The starting design is a nanobody modelled against a YCII-related domain-containing protein from Mucor, lying across a helical surface and the edge of a neighbouring strand.

Target sequence: MTDKHHFMVVLHDYTDSGALDRRLSVRDKHLQGALKAESEGNLLVGGAILDNHESSKMKGSVLLLAAKSIEEIDDMIIQDPYYKAKVWEKWEVYPIKW

Starting nanobody: QVQLQESGGGLVQPGGSLRLSCTASESISNLLVVGWYRQISGKERELVARILMRDDKTDYSDSVKGRFTITRDNTKNTVYLQMNSLKRGDTAVYYCNAFSRVGRLVDGIWGQGTQVTVSS

Folding the sequences together gives this model.
């Protein structure tokens, strides 16, 4: 019996004019953390939410995660460089079956 | 809906101390994280200190480590920022920020800010 569950998380960036620059400035640190989470089996899929496919301006993130609880999900998010650098403004967590 | 009220800002000489307070309209035990940010004139708002409500873990920016301390008092629904050994470079508007969960959504709430001015 596994004690991990799957979750989809939708994260929304701040919408001020500086938000994209803040995201880009810490993206390498964010991706290093994402690679670590993937290697540990905690991140299954990660990607950027775009305004559309033509301009491709990043406006958020989508994550598929394995975690024991929603509290672990929230803890992971608040440790992320995107949280710390005021990139992510809010997020939604959906329990899912994979 | 959580609301945050900051207080404790003011004018202080270099080397002095101030304590900022952030009082929440609901129990702070139910928040995920409370933090202090500051905005130095002409710059982006930056994290100063934060406390995770579940386990009291704290995190500080390098520029304030050893000088600032974030603490909480659940009975007063208040998070404090004790600022010691203040420098001219600490002059900024200080904002309280908290994140709380309602169902699936976690959302951030900001206070109005309180001015700290370090000047001789």
């Amino acid at each position: 019996m596994t004690d991990k569950h799957h979750f989809m998380v939708v994260l929304h960036d701040y919408t001020d004019s500086g938000a994209l620059d803040r995201r880009l400035s810490v993206r390498d640190k964010h991706l290093q953390g994402a690679l670590k989470a993937e290697s540990e089996g905690n991140l299954l899929v990660g990607g950027a939410i775009l305004d559309n496919h033509e301009s491709s301006k990043m406006k958020g993130s989508v994550l598929l995660l394995a975690a024991k609880s929603i509290e672990e999900i929230d803890d992971m998010i608040i440790q992320d460089p995107y949280y710390k650098a005021k990139v992510w403004e809010k997020w939604e967590v959906y329990p899912i079956k994979w | 809906q959580v609301q945050l009220q900051e207080s404790g800002g003011g004018l202080v000489q270099p080397g002095g101390s101030l304590r900022l307070s952030c009082t929440a309209s609901e129990s702070i035990s139910n928040l995920l994280v409370v933090g202090w940010y500051r905005q130095i004139s002409g710059k982006e708002r930056e994290l100063v200190a934060r406390i995770l409500m579940r386990d009291d873990k704290t995190d500080y920016s390098d520029s304030v480590k050893g000088r600032f301390t974030i603490t909480r008092d659940n009975t007063k629904n208040t998070v404090y920022l004790q600022m010691n050994s203040l420098k001219r470079g600490d002059t900024a508007v200080y904002y309280c920020n908290a994140f709380s969960r309602v169902g699936r959504l976690v959302d951030g709430i900001w206070g109005q800010g309180t001015q700290v001015t370090v000047s001789s």

All structures and outcomes here come from computation rather than measurement. Residues are numbered sequentially along each chain, not by an antibody scheme.

In the nanobody's CDR3, R104 and V106 form backbone hydrogen bonds with target V93 and W91, F99 rests against target Y83 and W91, and R101 forms a salt bridge with target D74. From CDR1 and CDR2, L32 meets target D74, V33 and L52 cover target I78, and R54 pairs with target D75.

## Design 1: F99→Y

Benchmarked against the start, F99→Y ranks higher for predicted binding. The CDR3 ring stays against target Y83 and W91, while the added hydroxyl allows hydrogen bonds to target Y14 and the E89 backbone, a likely source of the gain. This design becomes the parent sequence, the best so far, on which further substitutions are made.

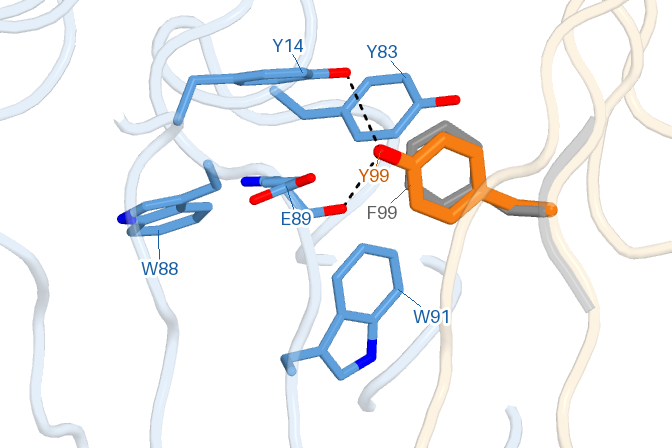
F99→Y near target Y14, Y83, E89 and W91, with the old side chain gray, the new one orange and target residues blue. Here and below, any dashes link polar atoms that lie close in one sampled model; the text counts only contacts that most of the models share.

## Design 2: Y99→E + V106→N

Introducing Y99→E + V106→N is predicted to lower binding sharply. Both CDR3 residues lie against target W91 in the parent, and polar replacements may cover its ring poorly. The variant cannot be placed reliably, so its contacts are unknown.

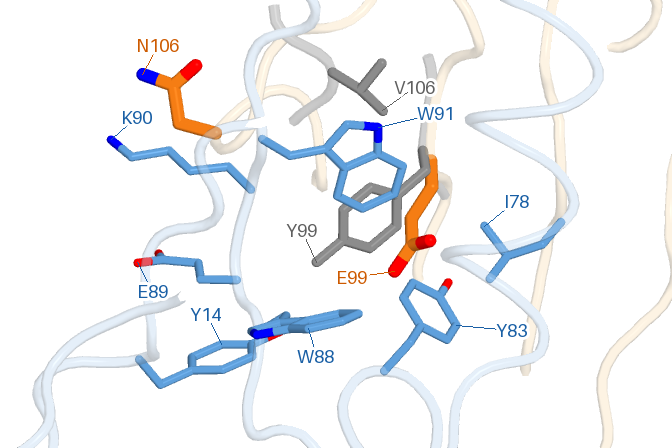
Y99→E + V106→N laid onto the parent's pose, near target Y83 and W91.

## Design 3: R54→K

With R54→K, the nanobody is expected to bind far more loosely. The CDR2 arginine touches target E71 and pairs with D75. Lysine keeps the charge yet yields no dependable pose, suggesting that arginine's reach or broad guanidinium group matters.

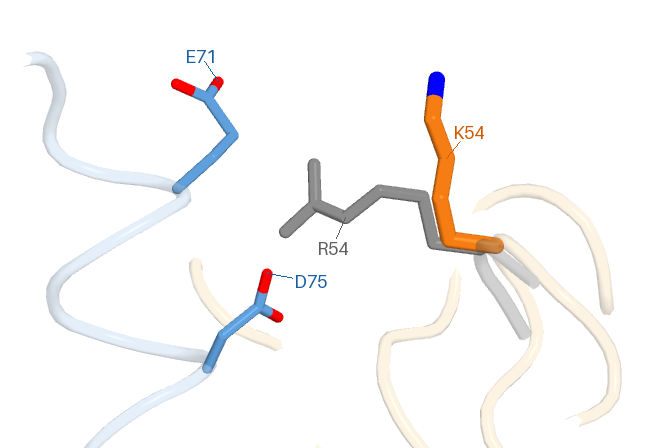
R54→K laid onto the parent's pose, beside target E71 and D75.

## Design 4: L32→N

Against the parent sequence, L32→N ranks far lower for predicted binding. The CDR1 leucine leans on target D74, whereas the asparagine variant has no trustworthy placement. The position may need nonpolar bulk despite its acidic neighbour.

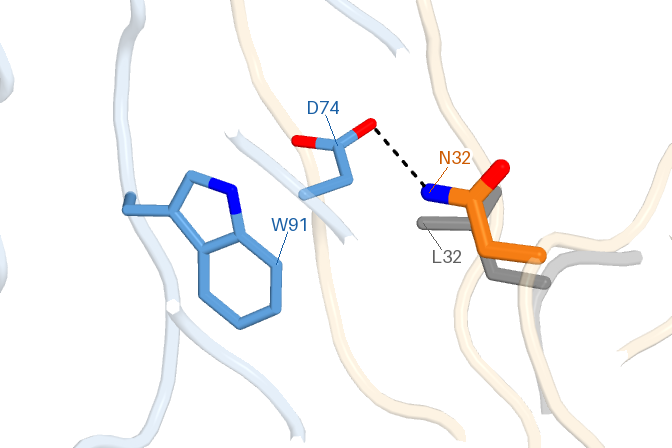
L32→N near target D74 and W91.

## Design 5: R101→H + G108→Y

Introducing R101→H + G108→Y leaves predicted binding about the same. In CDR3, H101 hydrogen-bonds to target D74 but gives up the salt bridge and the contact with target I70. Y108 adds a hydrogen bond to target E89 and lies along E89 and K90. Gains may offset losses, and the parent is retained.

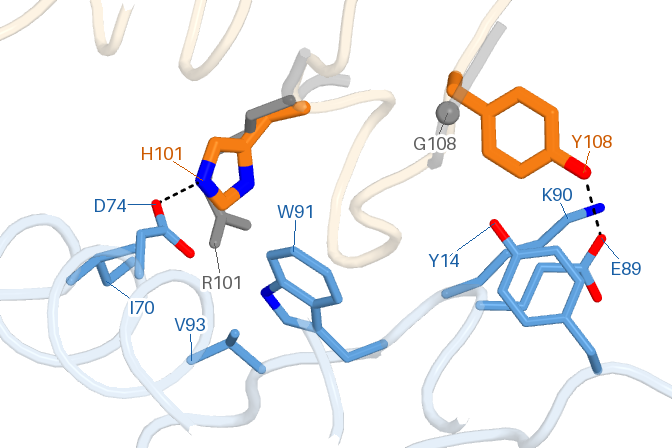
R101→H + G108→Y near target I70, D74, E89 and K90.

## Design 6: Y99→R

With Y99→R, modelled binding is far looser. A flexible cation replaces the ring that fits against target Y83 and W91. No reliable pose emerges, so loss of that fit is only a plausible explanation.

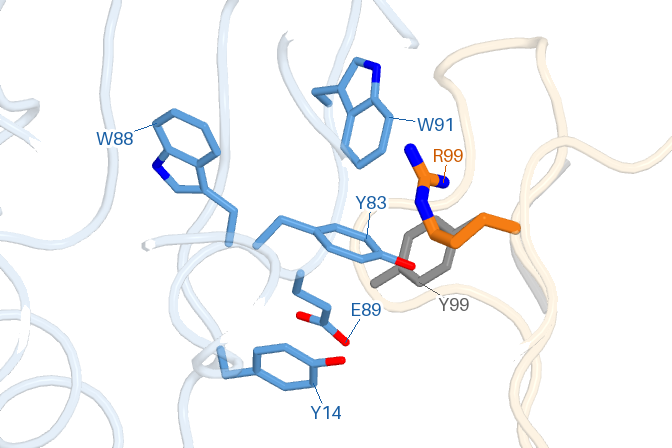
Y99→R laid onto the parent's pose, near target Y14, Y83 and W91.

## Design 7: L32→F + L105→M

Compared with the parent, L32→F + L105→M ranks lower for predicted binding. F32 extends to target I78 and W91, and M105 in CDR3 reaches target E92. However, binder V33 loses target I78 and binder R54 loses target E71, so the new contacts may come at their neighbours' expense.

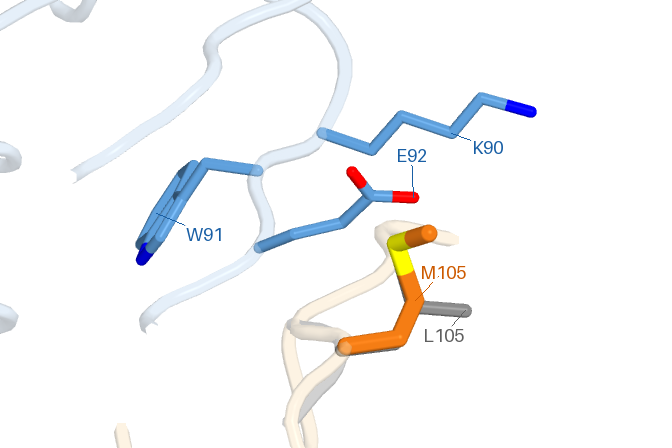
L105→M beside target K90, W91 and E92.

## Design 8: Y99→E + R101→K

Introducing Y99→E + R101→K is expected to lower binding. E99 forms a salt bridge with target K86 and a hydrogen bond to Y83, but loses the bonds to target Y14 and E89. K101 still pairs with target D74 but leaves I70. Matching charges apparently does not make up for these losses.

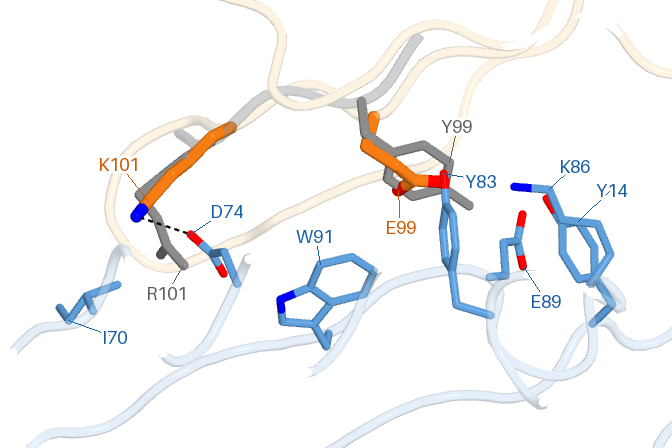
Y99→E + R101→K near target I70, D74, Y83 and K86.

## Design 9: R101→N

With R101→N, the nanobody is predicted to bind more loosely. The short, neutral asparagine only grazes target D74 and misses I70. This single substitution suggests that arginine's length and charge are useful here.

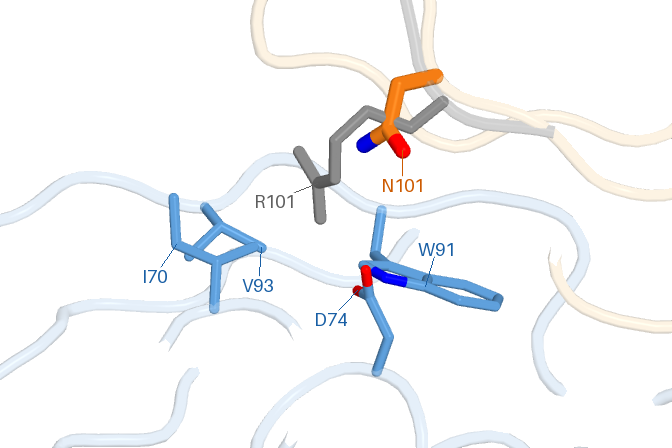
R101→N near target I70 and D74.

## Design 10: Y99→H + V106→T

Benchmarked against the parent, Y99→H + V106→T ranks far higher for predicted binding. H99 keeps a ring against target Y83 and W91 and the bond to the E89 backbone, while hydrogen-bonding to target Y83 instead of Y14. T106, branched like valine, preserves the strand pairing and adds a hydrogen bond to target D74. Their contributions cannot be separated, and both enter the parent sequence.

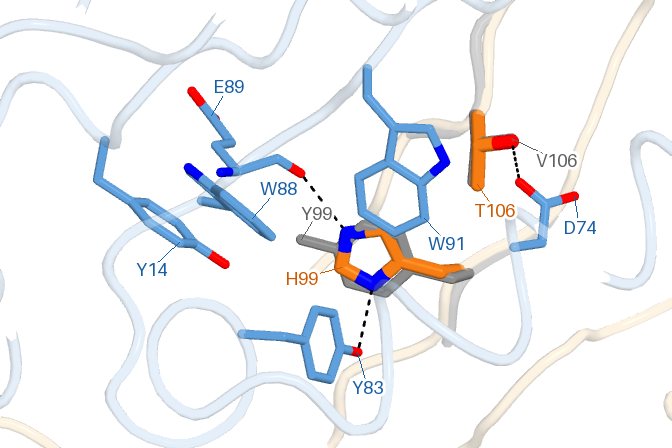
Y99→H + V106→T near target D74, Y83, E89 and W91.

## Design 11: L52→V + G108→Y

Introducing L52→V + G108→Y lowers predicted binding. Y108 hydrogen-bonds to target Y14 and the E89 backbone, while the shortened CDR2 residue only brushes target I78. Binder E44 loses its salt bridge to target R22, and binder R50 its bond to the target I78 backbone, which may outweigh the additions.

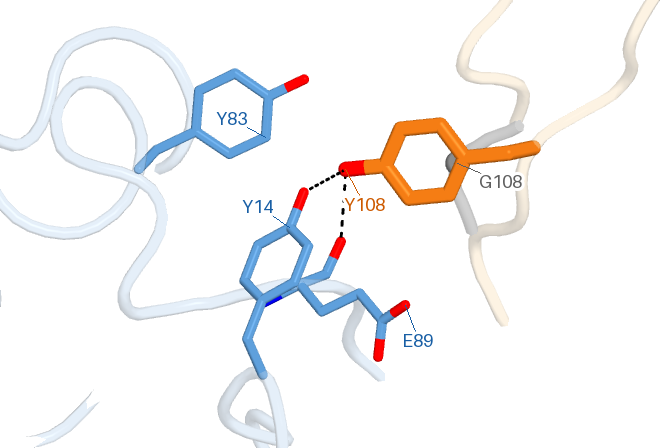
G108→Y near target Y14, Y83 and E89.

## Design 12: L32→I

With L32→I, the nanobody is expected to bind much like its parent. Isoleucine keeps the contact with target D74 and also meets I78, consistent with tolerance for a similarly sized aliphatic group. The parent keeps L32.

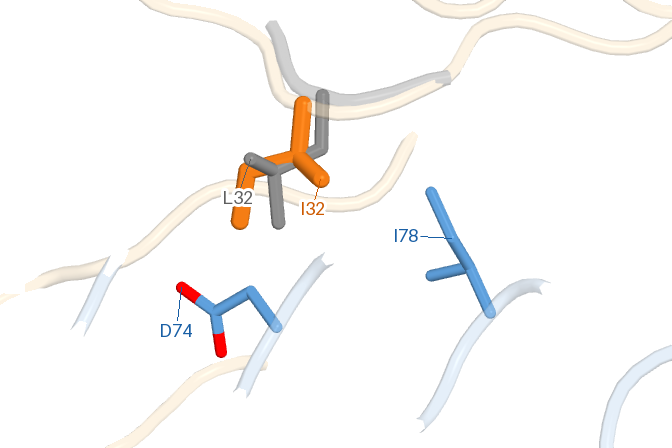
L32→I beside target D74 and I78.

## Design 13: R101→I

Against the parent, R101→I ranks far lower for predicted binding. Isoleucine cannot pair with target D74 and makes no lasting contact, and binder T106 also loses its bond to that aspartate. Depriving the carboxylate of these partners probably explains the drop.

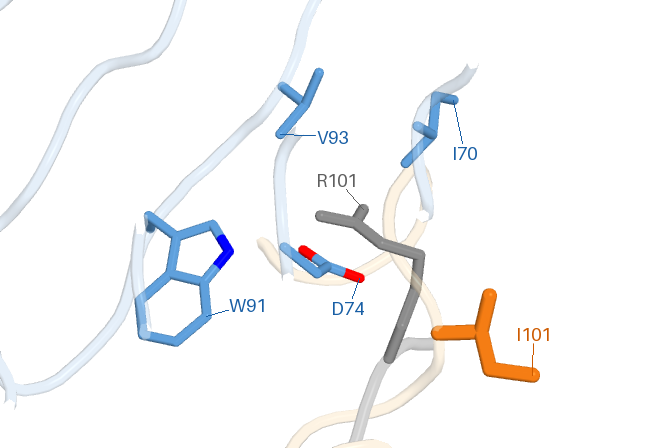
R101→I near target I70 and D74.

## Design 14: N97→G

Introducing N97→G is predicted to lower binding greatly. N97, at the base of CDR3, only skims target Y14 and Y83, so its own contacts do not explain the effect. Binder W110 loses target Y14 and K86, hinting that glycine loosens the loop.

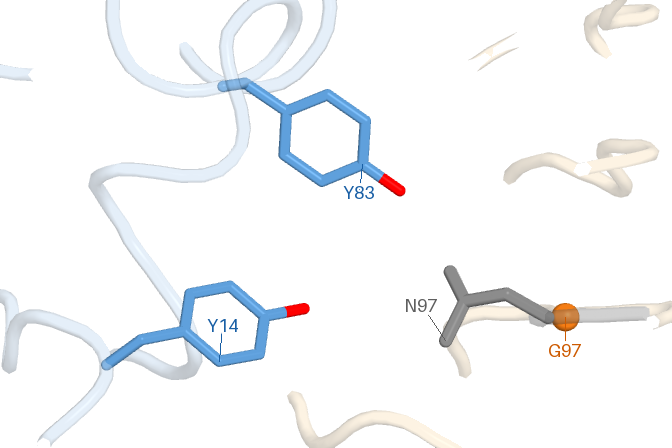
N97→G near target Y14 and Y83.

## Design 15: R50→L + T106→V

With R50→L + T106→V, modelled binding is tighter. In CDR2, leucine gives up the bond to the target I78 backbone but removes a positive charge beside target K84, which binder Y37 and L47 now engage. V106 keeps the strand pairing without bonding to target D74. Relief of repulsion is a plausible cause, though not isolated. Both substitutions enter the parent sequence.

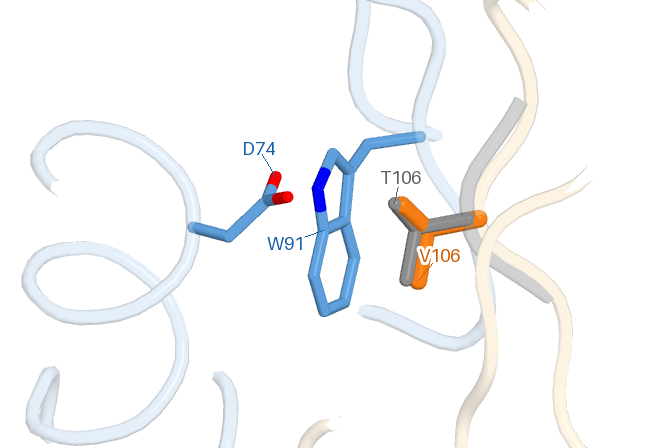
T106→V beside target D74 and W91.

## Design 16: L32→W + V106→H

Compared with the parent, L32→W + V106→H ranks far lower for predicted binding. W32 reaches target E71, and H106 hydrogen-bonds to target D74 and W91. Meanwhile binder L52 loses target D75 and Q79, and binder K57 no longer lies against Q79. The bulkier pair may push CDR2 off the helix.

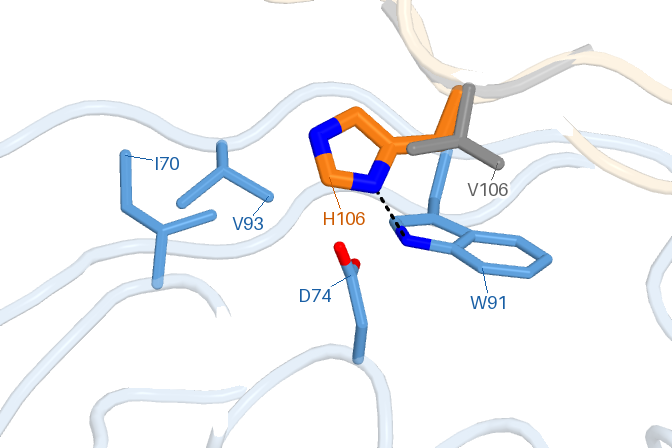
V106→H near target D74, W91 and V93.

## Design 17: V33→S + L50→R

Introducing V33→S + L50→R is expected to lower binding steeply. In CDR1, serine trades nonpolar contact with target I78 and Y83 for a hydrogen bond to Y83. Arginine restores the like charge beside target K84, and binder Y37 and L47 lose their hold there. Either change could be responsible.

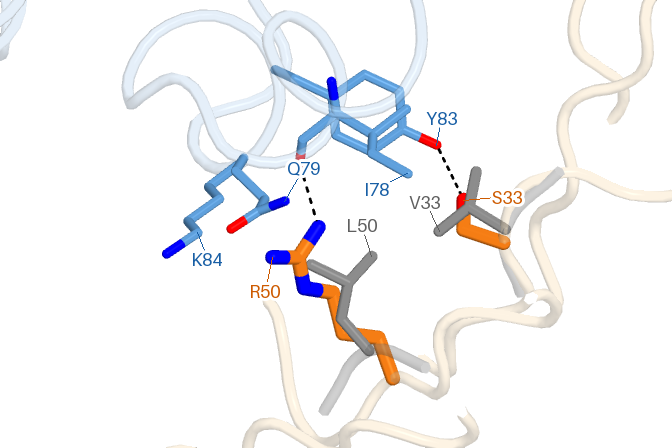
V33→S + L50→R near target I78, Y83 and K84.

## Design 18: L50→H + D107→Q

With L50→H + D107→Q, predicted binding stays about level with the parent. H50, probably mostly neutral, touches target I78, Y83 and K84, while Q107 and L105 in CDR3 draw away from target K90. The effects may be small or may cancel, and neither substitution is kept.

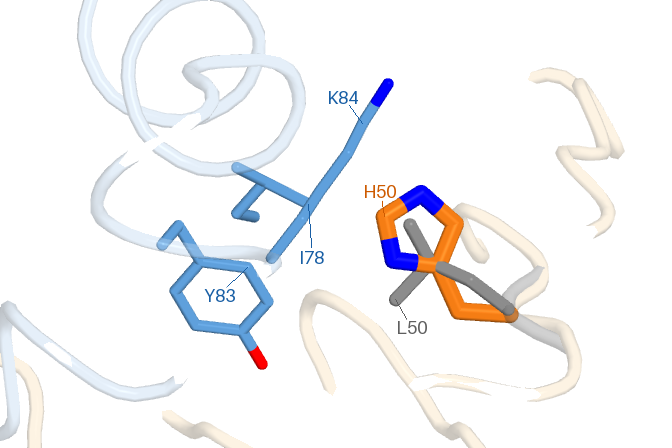
L50→H beside target I78, Y83 and K84.

## The final design

The best overall is design 15, which ranks far above the start for predicted binding and has a confidently modelled interface. Because position 106 returns to valine, its net change is F99→H + R50→L.

Final sequence: QVQLQESGGGLVQPGGSLRLSCTASESISNLLVVGWYRQISGKERELVALILMRDDKTDYSDSVKGRFTITRDNTKNTVYLQMNSLKRGDTAVYYCNAHSRVGRLVDGIWGQGTQVTVSS

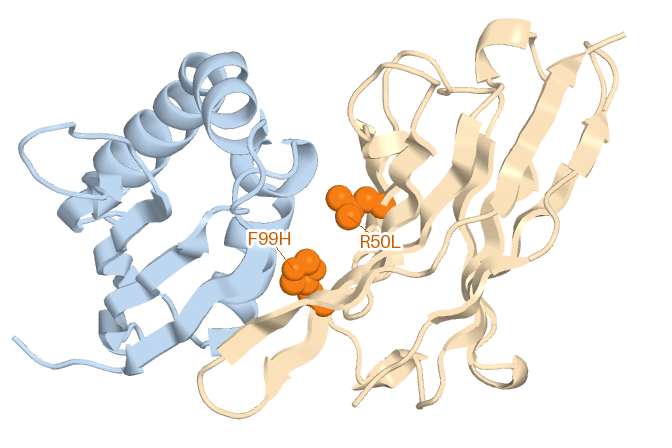
The final complex, with the target pale blue, the binder pale orange and the changed side chains, L50 and H99, as orange spheres.

## What this target wants from a binder

The predictions favor a CDR3 whose backbone at positions 104 and 106 pairs with target V93 and W91, with a compact valine or threonine at 106. At binder position 99 they favor a ring that can hydrogen-bond while lying against target Y83 and W91, with histidine in the best designs.

Along the helical surface, they favor binder arginines at 101 and 54 facing target D74 and D75, leucine or isoleucine at binder position 32, and retaining binder V33 and L52 over target I78. Opposite target K84, an uncharged residue at binder position 50 appears preferable.

They argue against charged residues at 99, asparagine or large rings at 32, lysine at 54, asparagine or isoleucine at 101, and glycine at 97, although some of this evidence comes from paired substitutions. Added contacts do not reliably improve predicted binding when established ones are lost elsewhere.